# Fitting a minibinder to an arginine-rich helical surface

The site on this target, a CHAD domain-containing protein from Alphaproteobacteria, posed a problem of mixed chemistry. Its helices presented valine, leucine and alanine side chains among many arginines, so a binder had to cover nonpolar surface while accommodating a great deal of positive charge.

Target sequence: MLSAPLSLGELIDRLTILEIKARRIASPTKRAKVRRELEGLRKIASPYETMAALIVLKRRLRAVNSVLWSLEEASRQRLRRAPNAPGKAAALLTRIARGNDLRHRIKQRISRLAKGGLVEQKSYYS

Starting binder, 64 residues: MTPEELRKILKEQLKRPLSSSSSGGDRDSFADDLLEFMESVDDSQWDIVAKYVEKFEAFNGKKR

Modelled complex:
């Protein structure tokens, strides 16, 4: 299948990324676009957002994505500031990889909450 | 590590970014420390970490 519906984990992951963008983007026009996308995704997620387990896991995922955002920004800044010292940027890449592993594990836990839920292909991928 | 010990460590780390006395390098080190804690803490400690990450994010996310 060339494209597939989002799992609950993918949906919540995208929600948290958009929430972070809405806080970080200075341009009012770009921020308004982000908030429209966020509103659309929240409508899809709203049946699940009262689940206590999802509330906890979403908060964790948002925190991981916030830290990843900062590490990626730092990596770009180090490369710009000291292009002849790539070792410091490389050390950040290891940490970014660890953060993405944690992000993935949280997304998997979130998707399991929606057994028979938002995305039919979750059943086929397990 | 106890929840009180974790709060103390994170509170100290958050102080440095909030004081704005350092470059982006110090913020990278703090972010790395948060990732390490996130990997090792249980559910109750995780709420503490997430709270401090949100405070850190709000400080960095000020409109420019």
């Amino acid at each position: 299948m060339l494209s597939a519906p989002l799992s609950l984990g993918e949906l919540i992951d995208r929600l948290t990324i958009l929430e972070i963008k809405a806080r970080r983007i200075a341009s009012p026009t770009k921020r308004a676009k982000v908030r429209r996308e966020l509103e659309g995704l929240r409508k899809i997620a709203s049946p699940y957002e009262t689940m206590a387990a999802l509330i906890v896991l979403k908060r964790r995922l948002r925190a991981v994505n916030s830290v990843l955002w900062s590490l990626e920004e730092a990596s770009r800044q180090r490369l710009r500031r000291a292009p002849n010292a790539p070792g410091k940027a490389a050390a950040l890449l290891t940490r970014i990889a660890r953060g993405n592993d944690l992000r993935h594990r949280i997304k998997q836990r979130i998707s399991r909450l929606a057994k028979g839920g938002l995305v039919e292909q979750k059943s086929y991928y397990s | 590590m106890t929840p009180e010990e974790l709060r103390k460590i994170l509170k100290e780390q958050l102080k440095r970014p909030l004081s704005s006395s350092s470059s982006g390098g110090d913020r990278d080190s703090f972010a790395d420390d948060l990732l390490e804690f996130m990997e090792s803490v249980d559910d109750s400690q995780w709420d503490i970490v997430a709270k401090y990450v949100e405070k850190f994010e709000a400080f960095n996310g000020k409109k420019r």

All structures and outcomes here were computed, and none was measured.

In the starting model, the binder's second helix laid Ala31, Leu34, Leu35 and Met38 against the target, and its third helix added Trp46, Ala50, Val53 and Phe56. Acidic side chains on both helices paired with target arginines. Each new design was built from, and compared with, the best one so far, called the working design.

## Design 1: p.Ala50Val

With p.Ala50Val, the binder was predicted to bind the target more readily. In the third helix, alanine had touched only target Arg59, while valine also reached Arg60. Arginine has a nonpolar stem, which the larger side chain probably covered better. Binder Asp43 also gained a salt bridge to target Arg109, and binder Trp46 met target Leu102. This became the working design.

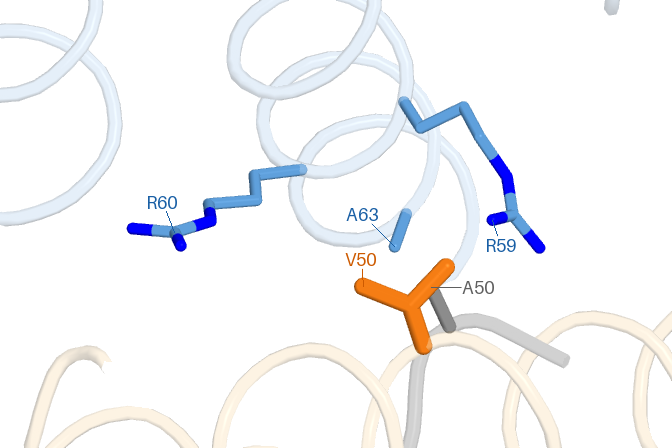
Position 50 with p.Ala50Val beside target Arg59, Arg60 and Ala63, with the old side chain gray, the new one orange and target residues blue. Only one of the repeated predictions is pictured each time, with dashes for its possible hydrogen bonds; some don't hold up in repeat predictions, and the text doesn't count them.

## Design 2: p.Leu35Val/p.Asp43Lys/p.Asn60Leu

The computed call for p.Leu35Val/p.Asp43Lys/p.Asn60Leu was that binding went down. Binder Leu35 had rested against target Arg95 and Gly99, Asp43 had paired with target Arg60 and Arg109, and Asn60 had been peripheral. The variant could not be placed reliably, so its contacts were unknown. Lysine facing arginines was a plausible liability, though not an isolated one. The edits were dropped.

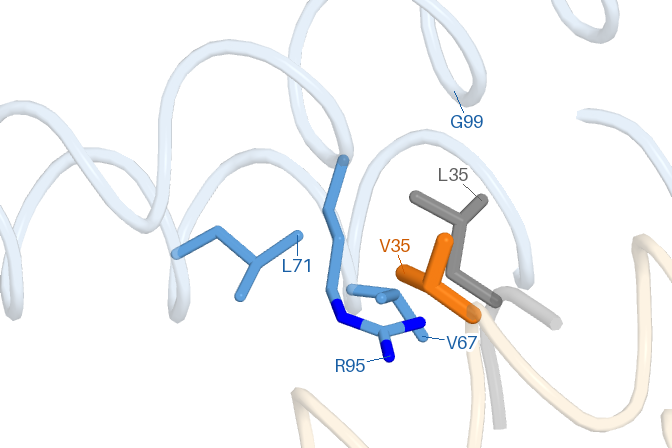
The p.Leu35Val edit near target Val67, Leu71, Arg95 and Gly99.

## Design 3: p.Asp28Glu/p.Gly61Val

The pair p.Asp28Glu/p.Gly61Val was a predicted gain for binding. In the working design, binder Asp28 had only leaned on target Ala74; the longer glutamate kept that contact and formed a salt bridge to Arg78. Near the end of the third helix, valine met target Arg23, where glycine had made no lasting contact. Either could have helped, and both were carried forward.

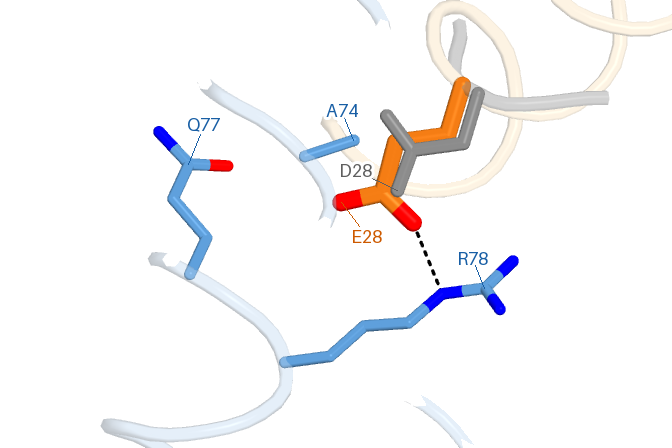
The p.Asp28Glu edit with target Ala74, Gln77 and Arg78.

## Design 4: p.Glu39Asp/p.Asp43Lys/p.Trp46Lys

The p.Glu39Asp/p.Asp43Lys/p.Trp46Lys variant was expected to bind far less tightly than the working design. Binder Glu39 had engaged target Arg95 and Arg98, Asp43 had bridged to Arg60 and Arg109, and Trp46 had covered Arg60, Val64, Leu102 and Ile106. No dependable binding geometry emerged. Added positive charge may have clashed with this basic surface, but no single edit could be blamed. None was kept.

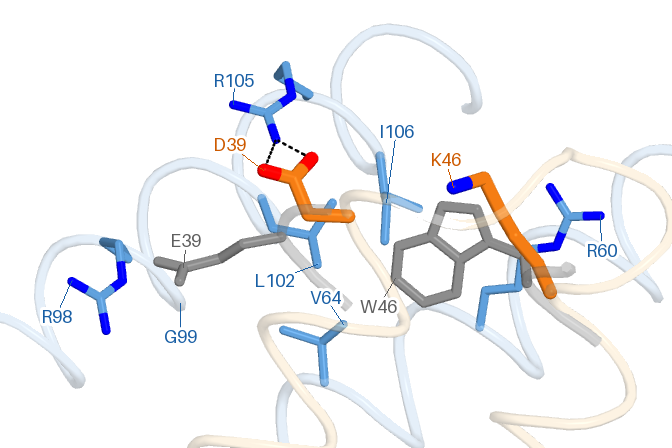
The p.Glu39Asp and p.Trp46Lys edits among target Arg60, Val64, Arg98, Leu102 and Ile106.

## Design 5: p.Asp43Glu

The modelled effect of p.Asp43Glu on target engagement was an improvement. At the start of the third helix, glutamate kept aspartate's salt bridges to target Arg60 and Arg109, perhaps reaching them more comfortably with its extra methylene. Binder Asp47 gained a bridge to target Arg59, while binder Leu35 and Trp46 lost touch with target Leu71 and Val64, respectively. The edit joined the working design.

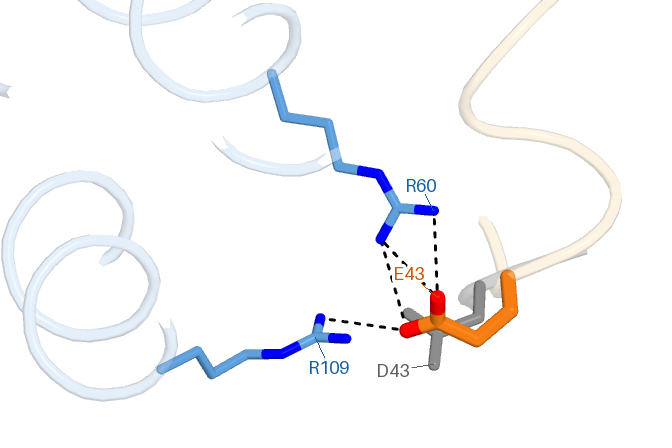
The p.Asp43Glu edit with target Arg60 and Arg109.

## Design 6: p.Asn60Arg

For p.Asn60Arg, predicted binding was weakened. Late in the third helix, asparagine had only grazed target Arg24 and Ser70. Arginine found a salt bridge to target Glu73 but brought its positive charge near Arg24, and binder Asp47 lost its bridge to target Arg59. Repulsion may have outweighed the new pairing. Asn60 stayed.

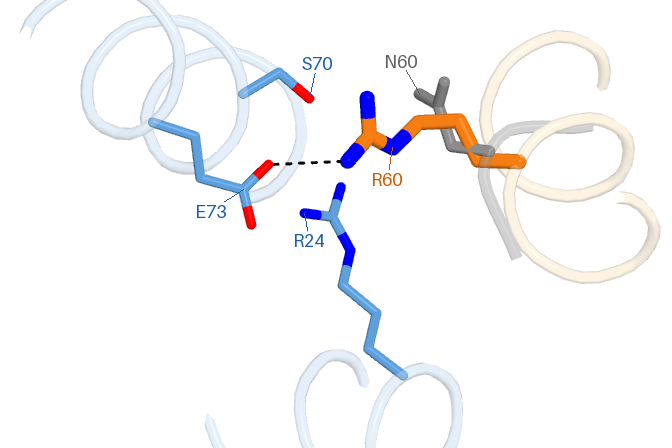
The p.Asn60Arg edit among target Arg24, Ser70 and Glu73.

## Design 7: p.Gly24Pro/p.Gly25Asp/p.Asp32Ser

Carrying p.Gly24Pro/p.Gly25Asp/p.Asp32Ser, the binder was computed to bind more readily. Neither glycine at the start of the second helix had held the target. Pro24 also stayed clear, though it may have stiffened the backbone, while Asp25 formed salt bridges to target Arg78 and Arg81. Ser32 gave up aspartate's bridge to target Arg95 and merely brushed the surface. The new acid was an attractive explanation, but the edits were tested only together, and all were carried forward.

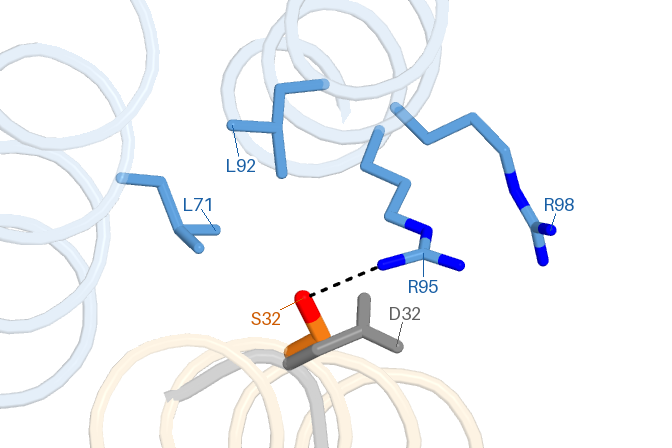
The p.Asp32Ser edit near target Leu71, Leu92, Arg95 and Arg98.

## Design 8: p.Glu39Asp/p.Glu57Gln

The call for p.Glu39Asp/p.Glu57Gln was that predicted binding fell sharply. Shortening binder residue 39 traded contact and charge pairing with target Arg98 for a bridge to Arg105. In the third helix, neutral Gln57 lost glutamate's bridge to target Arg24 and settled against Ser66. Either change could have been costly, and both were discarded.

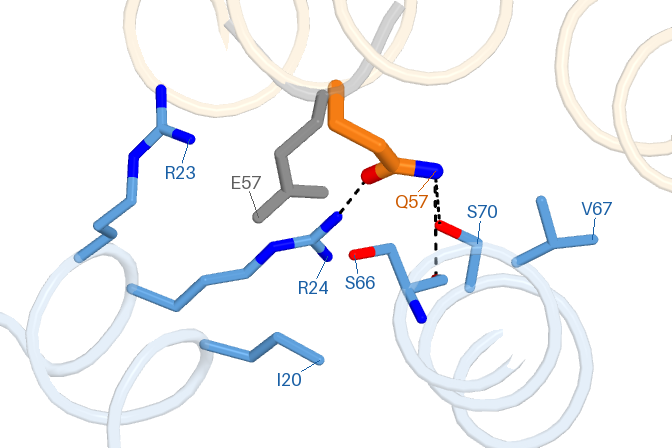
The p.Glu57Gln edit among target Arg23, Arg24, Ser66 and Ser70.

## Design 9: p.Glu57Leu

Alone, p.Glu57Leu was a large predicted loss for binding. Leucine lay against target Ser66 but could not replace the salt bridge to Arg24. Binder Met38 also lost contact with target Ala63, and binder Val61 with target Arg23. Together with the glutamine variant, this suggested that the position needed negative charge. Glu57 was retained.

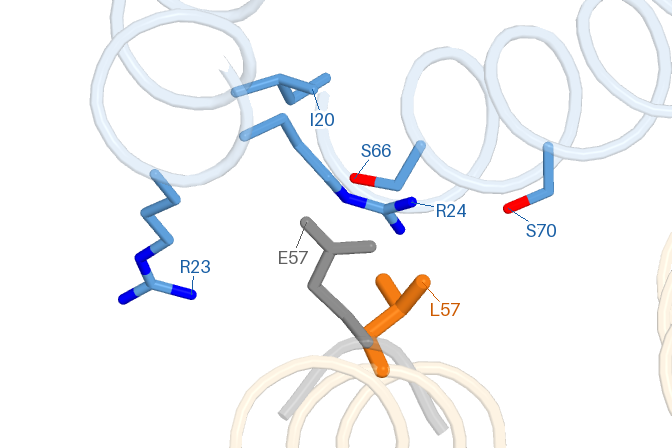
The p.Glu57Leu edit beside target Arg23, Arg24 and Ser66.

## Design 10: p.Leu34His/p.Met38Gln/p.Glu39Ser

The p.Leu34His/p.Met38Gln/p.Glu39Ser variant was expected to bind much less tightly. Binder Leu34 and Met38 had covered target Val67, with Met38 extending over Ala63 and Val64, and Glu39 had paired with target Arg98. The model gave no trustworthy placement. Polar groups would suit that nonpolar patch poorly, although the lost acid was another possible cause. The working design stood.

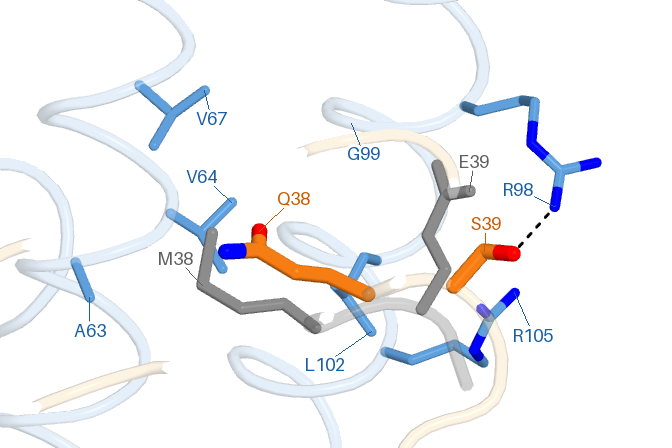
The p.Met38Gln and p.Glu39Ser edits near target Ala63, Val64, Val67 and Arg98.

## Design 11: p.Ala58Asn

With p.Ala58Asn, modelled target engagement was reduced. Alanine in the third helix had scarcely reached target Arg23, whereas asparagine formed a hydrogen bond to it, and binder Glu57 gained contact with target Ser66. These contacts did not explain the decline. The edit was dropped.

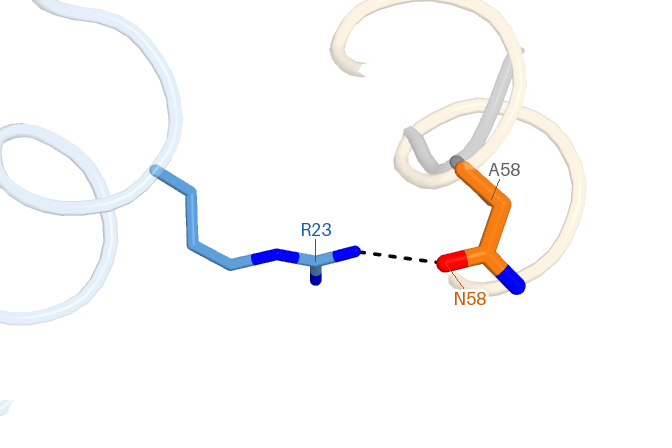
The p.Ala58Asn edit beside target Arg23.

## Design 12: p.Asn60Val

For p.Asn60Val, predicted binding was essentially unchanged. Valine, like asparagine, only skimmed target Arg24, consistent with an edge position that accepted a small neutral side chain. Binder Glu57 gained a bridge to target Arg23 and a hydrogen bond to Ser66, without evident benefit. The edit was not adopted.

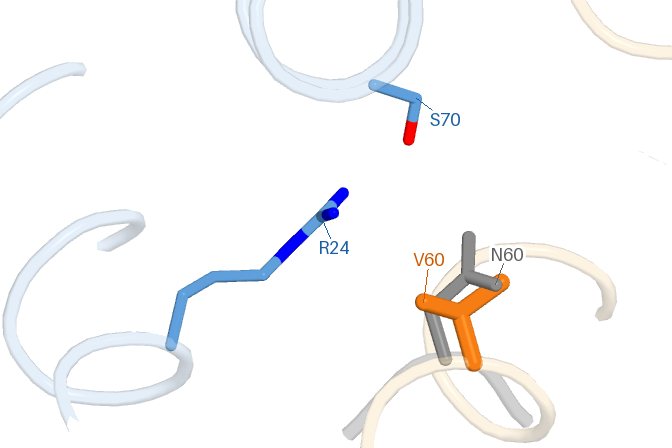
The p.Asn60Val edit near target Arg24 and Ser70.

## Design 13: p.Ser19Ala/p.Glu57Leu/p.Phe59Leu

Given p.Ser19Ala/p.Glu57Leu/p.Phe59Leu, the binder was predicted to bind far less readily. Binder positions 19, in a loop, and 59, in the third helix, stayed off the target before and after. Leu57 again exchanged the bridge to target Arg24 for contact with Ser66. Since that edit alone had caused a large drop, it probably sufficed here. Nothing was carried forward.

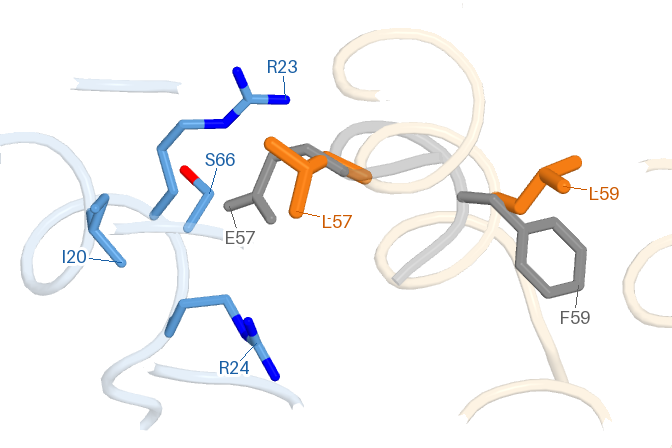
The p.Glu57Leu and p.Phe59Leu edits with target Ile20, Arg23, Arg24 and Ser66.

## Design 14: p.Ala58Asp

The computed call for p.Ala58Asp was that binding stayed about flat. Aspartate turned alanine's glancing contact with target Arg23 into a salt bridge. Its charge may have offset a cost shared with asparagine, since both favor helices less than alanine does. Ala58 remained.

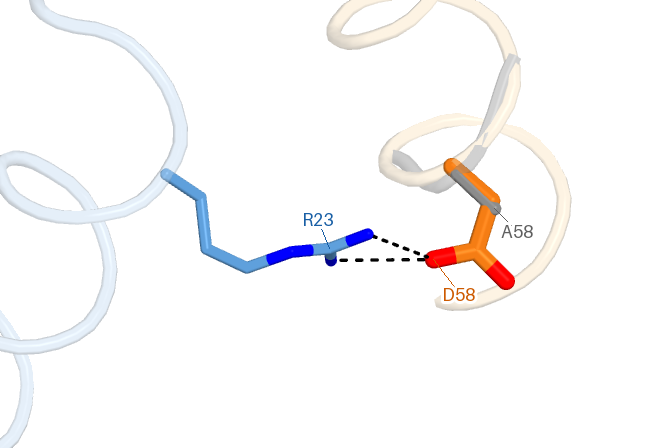
The p.Ala58Asp edit beside target Arg23.

## Design 15: p.Leu35Val/p.Glu43Ile/p.Arg64Lys

The set p.Leu35Val/p.Glu43Ile/p.Arg64Lys was a large predicted loss for binding. The shorter Val35 only grazed target Arg95 and Gly99, where leucine had sat firmly. Ile43 met target Ile106 and Arg109 and made a backbone hydrogen bond with Arg60, but forfeited glutamate's salt bridges. At the binder's tail, Lys64 lost arginine's hydrogen bonds to the backbone of target Arg23 and Arg24. These losses could not be separated, and the set was discarded.

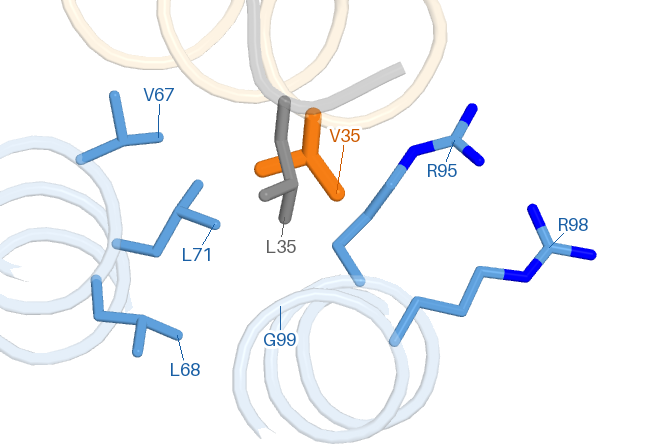
The p.Leu35Val edit among target Val67, Leu71, Arg95 and Gly99.

## Design 16: p.Glu39Gln/p.Glu54Asp/p.Glu57Gln

The p.Glu39Gln/p.Glu54Asp/p.Glu57Gln variant was expected to bind far less tightly. Binder Gln39 replaced the bridge to target Arg98 with a hydrogen bond to its backbone, and the shorter Asp54 no longer reached target Arg59. Gln57 hydrogen-bonded to target Arg24 and Ser70 but offered no charge. Neutral hydrogen bonds apparently did not make up for the lost ion pairs. The glutamates stayed.

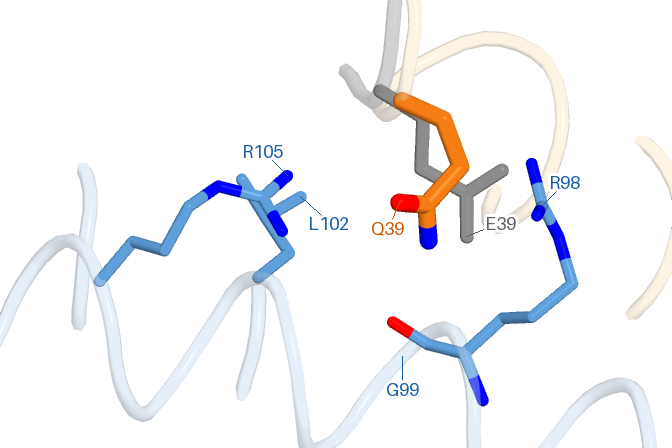
The p.Glu39Gln edit near target Arg98, Gly99, Leu102 and Arg105.

## Design 17: p.Met38Gly/p.Ala58Val

With p.Met38Gly/p.Ala58Val, modelled target engagement was greatly reduced. Glycine uncovered target Ala63, Val64 and Val67 and may also have loosened the binder's second helix. Val58 lost alanine's faint contact with target Arg23, and binder Asp25 lost its bridge to target Arg78. Removing methionine seemed the likelier cause, though it was not tested alone. Neither edit was kept.

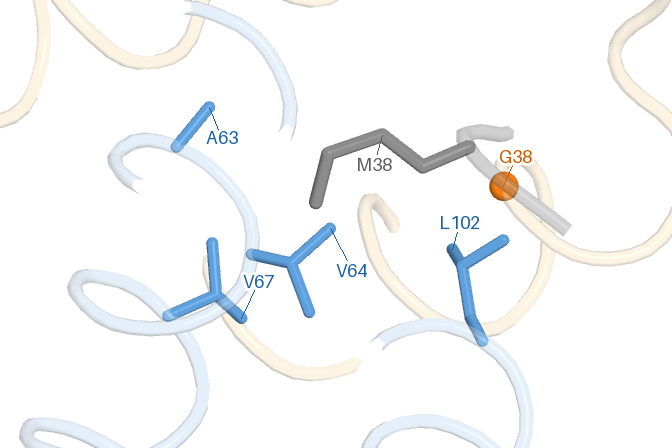
The p.Met38Gly edit near target Ala63, Val64, Val67 and Leu102.

## Design 18: p.Trp46Lys/p.Arg64Gln

For p.Trp46Lys/p.Arg64Gln, predicted binding was about unchanged. Binder Lys46 kept tryptophan's contact with target Arg60 but left Leu102 and Ile106. Gln64 kept a hydrogen bond to the backbone of target Arg24 and removed the positive charge near Arg31. Binder Met38 moved from its nonpolar patch to target Arg60, to which binder Asp47 also bridged. Gains and losses may have cancelled, so neither Trp46 nor the exact seating of Met38 appeared indispensable. The working design stood.

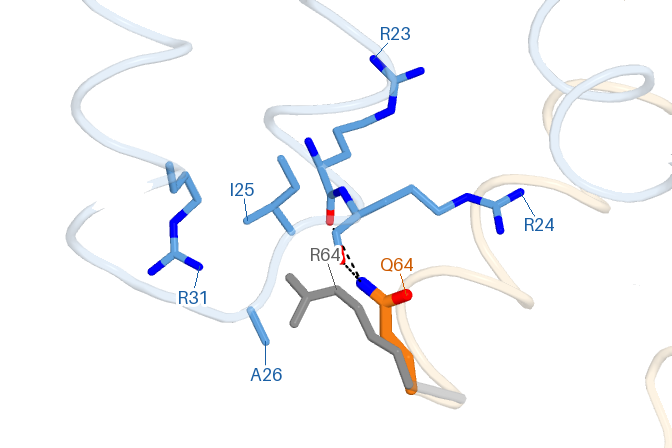
The p.Arg64Gln edit beside target Arg23, Arg24, Ala26 and Arg31.

## The final design

The best overall was design 7, carrying p.Gly24Pro/p.Gly25Asp/p.Asp28Glu/p.Asp32Ser/p.Asp43Glu/p.Ala50Val/p.Gly61Val. It was predicted to bind far better than the starting binder, and its interface was modelled with confidence.

Final sequence: MTPEELRKILKEQLKRPLSSSSSPDDRESFASDLLEFMESVDESQWDIVVKYVEKFEAFNVKKR

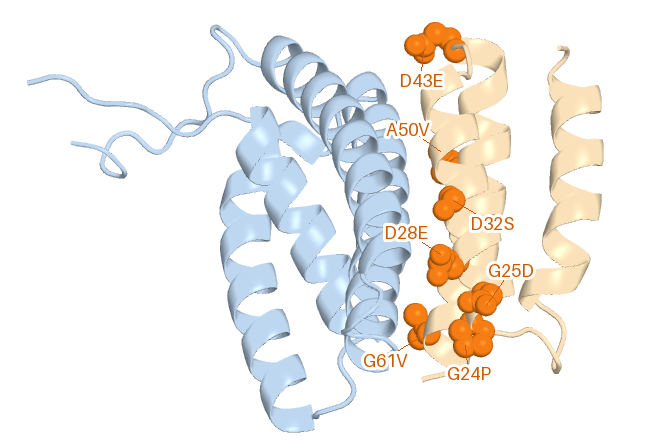
The whole final complex, with the target pale blue, the binder pale orange and the side chains that differ from the start as orange spheres.

## What this target wanted

The predictions favored acidic side chains surrounding a nonpolar center. Single edits best supported binder Glu57, facing target Arg24; Glu43, between target Arg60 and Arg109; and Val50, against target Arg59 and Arg60. Combined edits also pointed to binder Asp25 and Glu28 near target Arg78, Glu39 at target Arg98 and Glu54 at target Arg59.

The center rested on nonpolar binder residues: Ala31 against target Leu71, Leu35 against target Arg95 and Gly99, and Leu34, Met38 and Val53 around target Val67. Binder Val61 covered target Arg23. Binder Trp46 and Arg64 made contacts but could be replaced together at little predicted cost.

The predictions argued against removing the charge at binder position 57 and against arginine at position 60. Less directly, they disfavored lysine at 43, shortened or neutralized glutamates at 39 and 54, and smaller or polar residues at 34, 35 and 38. Extra polar contacts at the edge, as at position 58, brought no predicted gain.